A helical minibinder against ribosomal protein uS17

The surface that the binder covered on uS17, a protein of the small ribosomal subunit from the Terrabacteria group, was made of strands and adjoining loops, with a hydrophobic patch bordered largely by lysines. All structures and outcomes described here were model predictions, and experiments might show otherwise.

The target sequence was: MAVERNRRKTRIGIVVSDKMDKTVTVALEDFVRHSLYGKAVKTTKKVKAHDENNECNIGDKVRIMETRPLSKDKRWRLVNIVEKVK

The starting minibinder, 63 residues long, was: SYLIRRTRRIRERYRLSPDVVEVADNLIRLARRAERMDGPYAKRAYEFLDILETLAAEWDRSQ

Co-folded model of the target and the binder:
Amino acid sequence: MAVERNRRKTRIGIVVSDKMDKTVTVALEDFVRHSLYGKAVKTTKKVKAHDENNECNIGDKVRIMETRPLSKDKRWRLVNIVEKVK
Amino acid sequence: SYLIRRTRRIRERYRLSPDVVEVADNLIRLARRAERMDGPYAKRAYEFLDILETLAAEWDRSQ
């Protein structure tokens, strides 16, 4: 039986750009091990997420879910806004 | 304001990094909006600044 499992990842991040229609850029924080010193180092990955209703504002904390590519660079979609910037 | 001044300083220092410049410009937008509104922007603005500083540190490590 073939193992054919794709799991939809969800991540929480901060909206850092909202200049595109129905598209926001979300910063995701990760920790990676520094190969030379072995300590965890904080990194930031920026991803584009689909925001069908243009609900997001810069600074919002959002939950996004991995999806099939919606465009060249857009592989995530908005699930919900966790914490709005008032 | 402190946030805007610090962000501009980082933007200038890292002006060759497109990621740093983009995020800095958007943080300035957020900070200007926050100055016009009474609200809990302080926490989010510092989280946003932390993102900017992390990008700057990544740039330094890549050079």
């Amino acid at each position: 039986m073939a193992v054919e499992r794709n799991r939809r990842k969800t991540r929480i991040g901060i909206v850092v750009s909202d200049k595109m229609d129905k598209t926001v850029t979300v910063a995701l924080e990760d920790f990676v091990r520094h190969s030379l010193y072995g300590k965890a180092v904080k990194t930031t990955k920026k991803v584009k997420a689909h925001d069908e209703n243009n609900e997001c504002n810069i600074g919002d904390k959002v939950r996004i879910m991995e999806t099939r590519p919606l465009s060249k660079d857009k592989r995530w979609r908005l699930v919900n806004i966790v914490e709005k910037v008032k | 304001s402190y946030l805007i001044r610090r962000t501009r300083r980082i933007r200038e220092r890292y002006r060759l990094s497109p990621d740093v410049v983009e995020v800095a410009d958007n943080l300035i937008r957020l900070a200007r909006r926050a100055e016009r509104m009474d609200g809990p922007y302080a926490k989010r603005a510092y989280e946003f600044l932390d993102i900017l500083e992390t990008l700057a540190a990544e740039w330094d490590r890549s050079q």

From its third helix, the binder laid Phe48 and Ile51 on the patch formed by the target's Ile14, Val16, Ala27 and Ile58. Its second helix contributed Asn26, along with Asp19 and Glu22, which paired with the target's Lys46. Each mutant was made from the working design, the best so far, and compared with it. All edits refer to the binder.

The first edit, L55A, shortened a third-helix leucine that had no steady contact with the target. The mutant was predicted to be worse than the starting design. Alanine made no contact either, so contacts did not explain the decline, although leucine may have supported the binder's own packing.

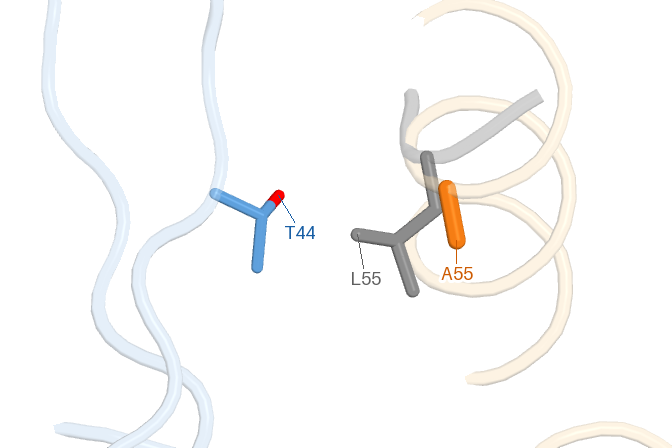
L55A near the target's Thr44, with the old side chain in gray, the new one in orange and target residues in blue. Throughout, dashed lines are the polar contacts of just the one model drawn; the description keeps to bonds found in a majority of the models.

The next mutant combined Y41K, R44L and L55H in the third helix. Tyr41 had rested on the target's Val85 and Lys86. Arg44 had lain against the target's Ile14, Gly59, Glu83 and Val85, hydrogen-bonding to the Gly59 backbone and forming a salt bridge with Glu83. With these edits, predicted recognition of the target deteriorated sharply. No reliable bound arrangement emerged, and the loss could not be assigned to any one edit.

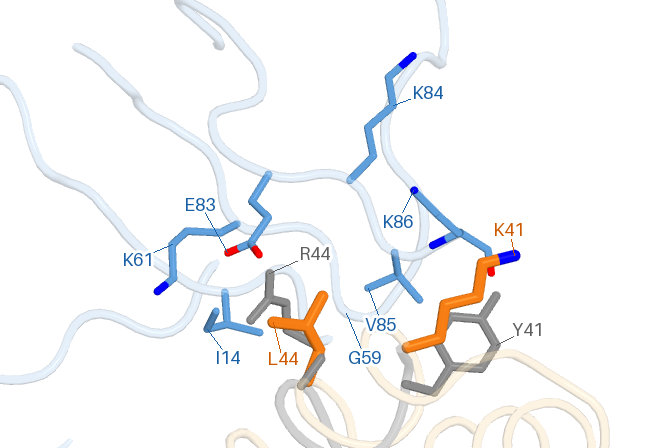
R44L and Y41K overlaid on the earlier pose, with the target's Gly59, Glu83, Val85 and Lys86.

I51L exchanged isomers at a position that sat on the target's Ile14, Val16 and Ala27. Predicted affinity fell steeply, and the binder could no longer be placed with confidence. Leucine is about as large and hydrophobic as isoleucine but branches one carbon farther out, which suggested that this patch selected for shape.

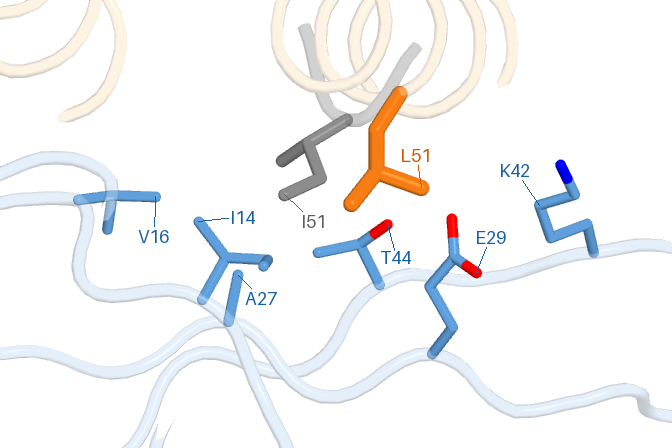
I51L overlaid on the earlier pose, with the target's Ile14, Val16 and Ala27.

R44L was then made alone, replacing the arginine that reached the target's Gly59 and Glu83. The modelled hold on the target became far looser, with no dependable pose. Leucine offers nonpolar packing but neither a hydrogen bond nor a salt bridge, so arginine's charged tip probably mattered, even with the target's like-charged Lys61 nearby.

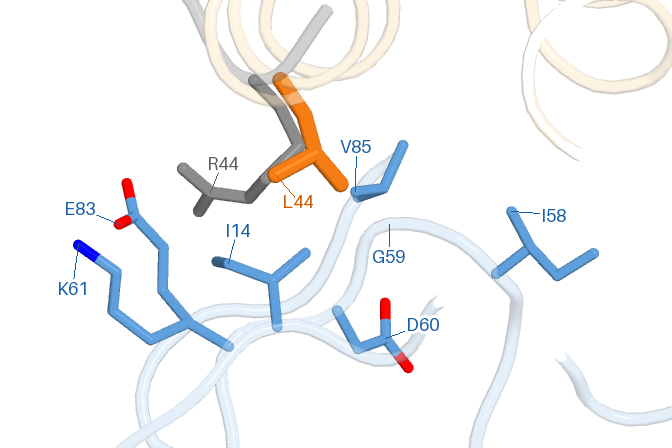
R44L overlaid on the earlier pose, with the target's Ile14, Gly59, Lys61 and Glu83.

E47R, I51L and L55A came together, the first reversing the charge of a third-helix glutamate paired with the target's Lys61. This mutant was computed to be far worse, and its position on the target was uncertain. Arginine might have repelled Lys61, but I51L alone had already produced such a loss.

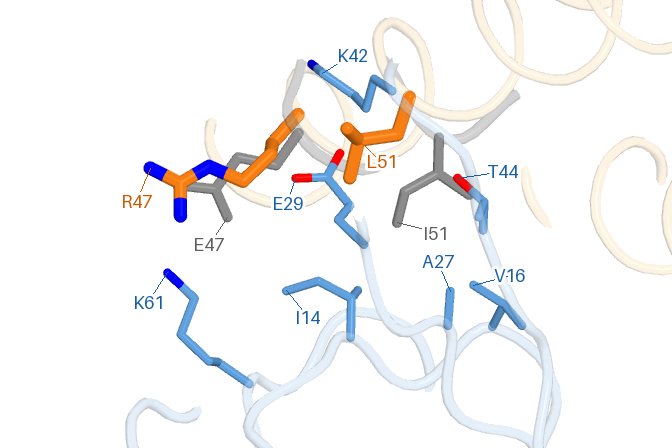
I51L and E47R overlaid on the earlier pose, with the target's Ile14, Val16, Ala27 and Lys61.

E58I replaced a glutamate, late in the third helix, that hydrogen-bonded to the backbone of the target's Thr44. Recognition was predicted to deteriorate greatly, and no convincing complex formed. An isoleucine side chain cannot make that bond, and probably left a backbone group of the target strand without a partner.

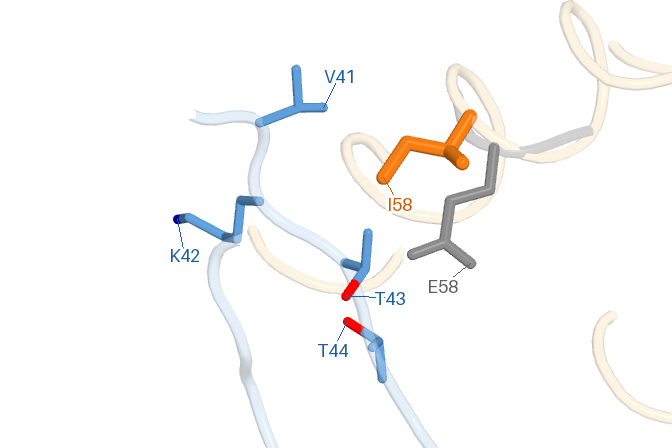
E58I overlaid on the earlier pose, with the target's Lys42, Thr43 and Thr44.

M37E put a negative charge on a loop position with no lasting target contact. Predicted affinity was essentially preserved, and the edit was not kept. The glutamate only grazed the target's Lys86, apparently too marginal an encounter for their opposite charges to help.

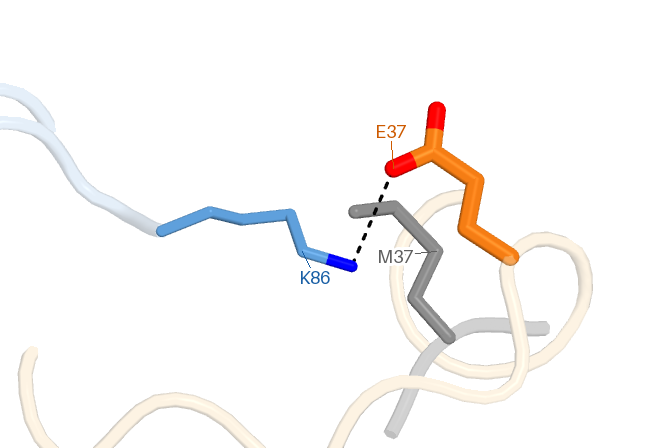
M37E beside the target's Lys86.

Y41I removed the aromatic ring that lay against the target's Val85 and Lys86. The computed hold loosened severely, leaving no trustworthy placement. Isoleucine is hydrophobic too, but it may have lacked the reach and flat face needed to cover the end of the target chain.

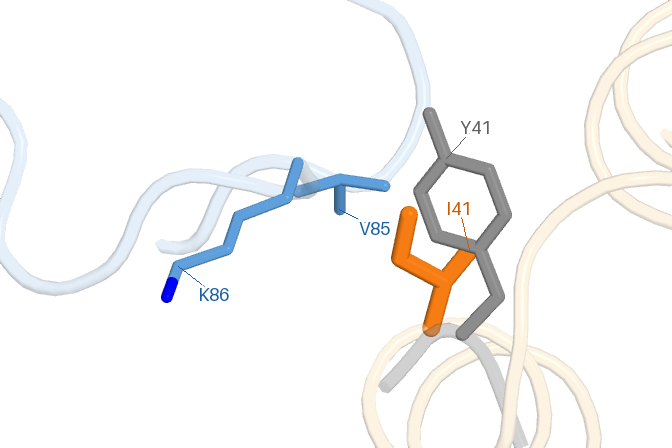
Y41I overlaid on the earlier pose, with the target's Val85 and Lys86.

T54K lengthened a third-helix threonine that sat against the target's Lys42 and Thr43. The prediction was worse than for the working design. The lysine lay on the target's Thr44 instead, while the binder's Glu47 and Asp50 lost their salt bridges to Lys61 and Lys42, and its Arg44 stopped packing against Glu83. A long, positive side chain near the target's Lys42 may have nudged the helix out of place.

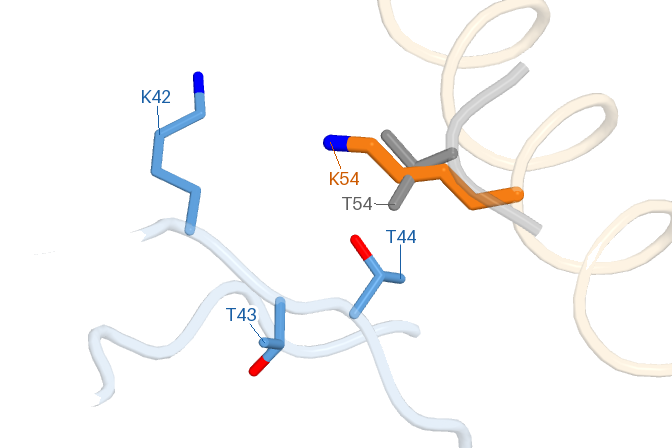
T54K with the target's Lys42, Thr43 and Thr44.

N26Q added one methylene to the second-helix asparagine that hydrogen-bonded to the backbone of the target's Val16 and touched Ile58. Modelled recognition deteriorated drastically, and the binding position became unclear. Since the amide was retained, the likely cause was its greater distance from the helix, which could have spoiled the bond's geometry.

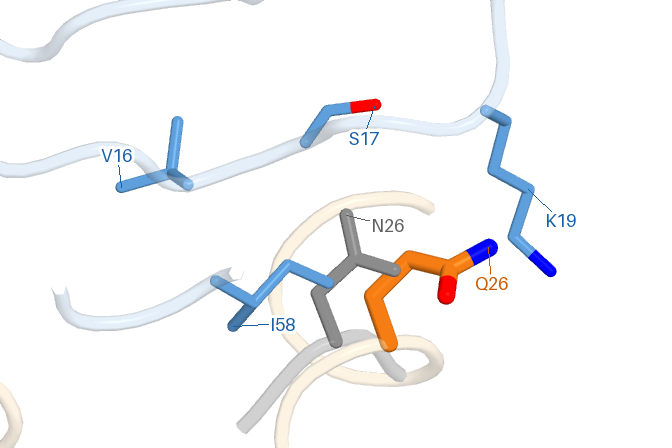
N26Q overlaid on the earlier pose, with the target's Val16, Ser17 and Ile58.

N26Q was next joined by R44Q and R61K. These altered the binder's links to the target's Val16, Gly59 and Glu83, as well as an arginine that only brushed the target's Val41 and Lys42. Expected affinity dropped steeply, without a credible pose. N26Q had been enough for that on its own, so little could be learned about the other edits.

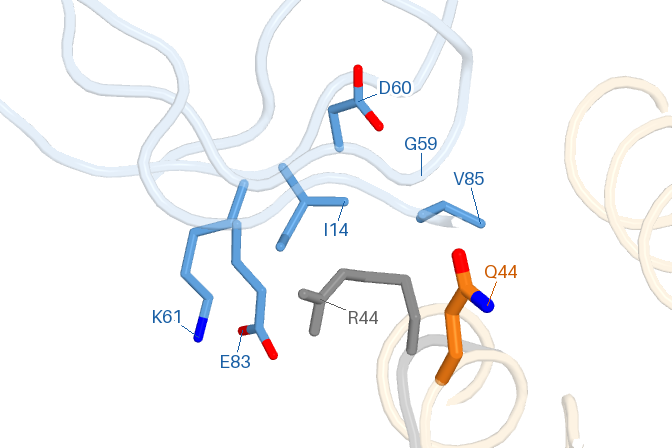
R44Q overlaid on the earlier pose, with the target's Gly59, Lys61 and Glu83.

A31L enlarged a second-helix alanine that made no steady contact with the target. The predicted hold tightened, and this mutant became the working design. Leucine did not engage the target either, so any benefit was presumably indirect, perhaps through better packing between the binder's helices.

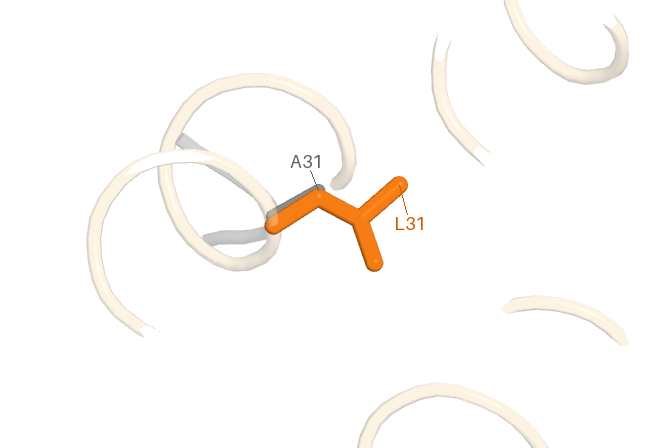
A31L, with no target residue close enough to be drawn.

E58Q neutralized the glutamate that, in this working design, touched the target's Thr43 and bonded to the Thr44 backbone. The mutant was predicted to be better, and the edit was carried forward alongside A31L. Glutamine kept both interactions and also packed against Thr44. Together with E58I, this suggested that the site needed a hydrogen-bonding group but no charge, an amide being easier to withdraw from water than a carboxylate.

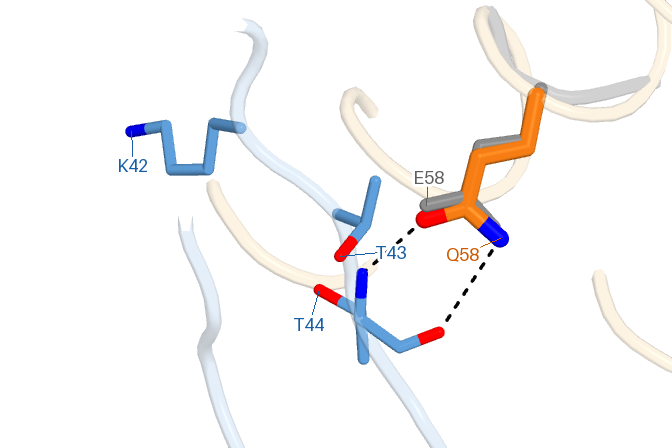
E58Q with the target's Lys42, Thr43 and Thr44.

R44W, F48Y and L55H were introduced together. Arg44 by now bonded to the backbones of the target's Gly59 and Glu83, Phe48 covered the target's Val16, Ile58 and Gly59, and Leu55 had come to rest on the target's Thr44. Predicted recognition deteriorated markedly, and no bound pose was well supported. Losing the arginine was a plausible cause, given R44L, but an added hydroxyl on the hydrophobic patch or the histidine could also have contributed.

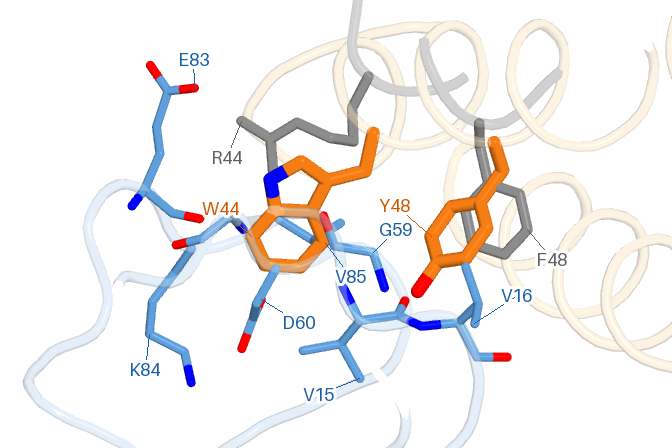
R44W and F48Y overlaid on the earlier pose, with the target's Val16, Gly59, Glu83 and Val85.

Another mutant carried M37F, E47Q and D50Y. Met37 had no steady contact, whereas Glu47 touched the target's Ile14 and paired with Lys61, and Asp50 paired with the target's Lys42. Computed affinity slipped. Phe37 stayed clear of the target, Gln47 merely skimmed Ile14, and Tyr50 leaned on Lys42. The binder's Tyr41 and Thr54 also lost touch with Lys86 and Lys42, respectively. Giving up both salt bridges was a likely cost, though the edits were not separated.

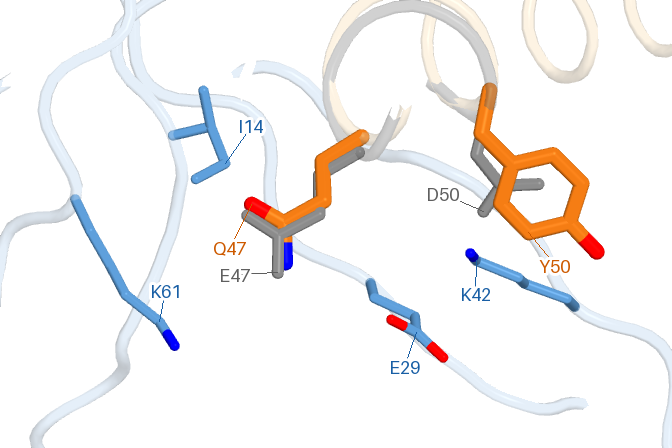
D50Y and E47Q with the target's Ile14, Glu29, Lys42 and Lys61.

A34N, in a loop, was combined with K43H and A45V in the third helix, all at positions without steady target contacts. The modelled hold became tighter, and all three edits entered the working design. None of the new residues engaged the target, and the binder's Tyr41 lost its contact with Lys86. The contacts therefore did not explain the gain, and no single edit could be credited.

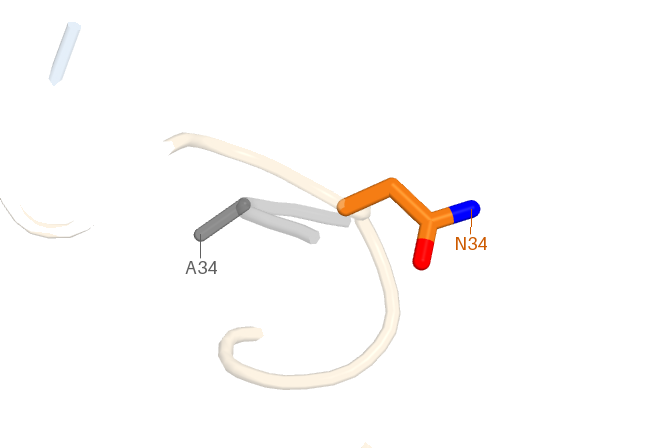
A34N with the old binder overlaid on the new pose and no target residue close enough to be drawn.

F48M put a flexible chain in place of the ring covering the target's Val16, Ile58 and Gly59. The prediction was far worse than for the working design. Methionine still reached Val16 and Ile58, but not Gly59. The binder's Arg44 traded its backbone bond to Gly59 for one to Ile58, against which it now packed, and its Pro40 replaced Leu30 and Tyr41 on the target's Val85. The ring had probably filled the space over the glycine and kept its neighbours in register.

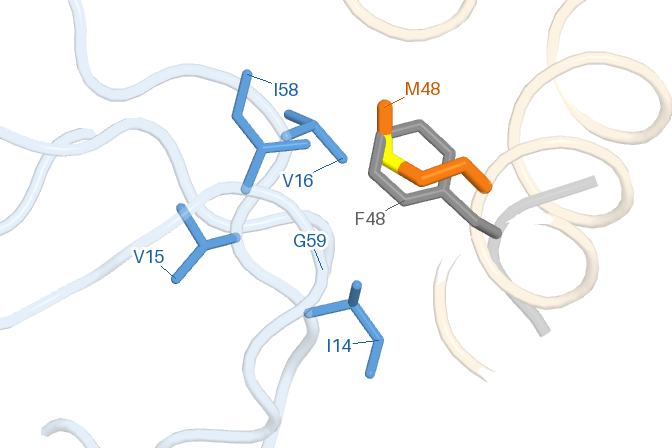
F48M with the target's Val16, Ile58 and Gly59.

The best design overall carried A31L, A34N, K43H, A45V and E58Q. It had a confidently modelled interface and was predicted to be far better than the start.

Its sequence was: SYLIRRTRRIRERYRLSPDVVEVADNLIRLLRRNERMDGPYAHRVYEFLDILETLAAQWDRSQ

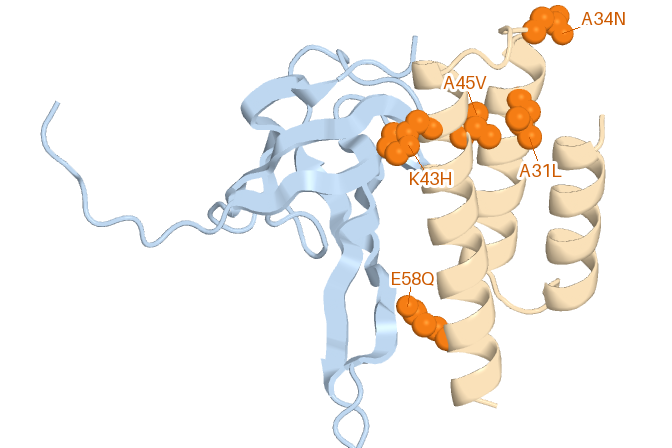
The whole final complex, with the target in pale blue, the binder in pale orange and side chains that differ from the start as orange spheres.

Taken together, the predictions favored a closely fitted hydrophobic centre, with the binder's Ile51 on the target's Ile14, Val16 and Ala27, its Phe48 over Val16, Ile58 and Gly59, and its Tyr41 on Val85. Around this centre they favored side chains able to hydrogen-bond to the target's backbone: the short amide of Asn26 at Val16, the neutral amide of Gln58 at Thr44, and Arg44 at Gly59 and Glu83, where it also formed a salt bridge.

At the rim, the predictions supported keeping acids at binder positions 47 and 50, facing the target's Lys61 and Lys42, although that evidence came from combined edits. The acids facing the target's Lys46 were never varied. Threonine was preferred to lysine at binder position 54, and leucine to alanine at 55. Positions off the interface, such as 31, offered room for gains. The changes to avoid were nonpolar replacements for the backbone-bonding residues, a longer amide at 26, and even seemingly conservative changes of shape in the hydrophobic centre.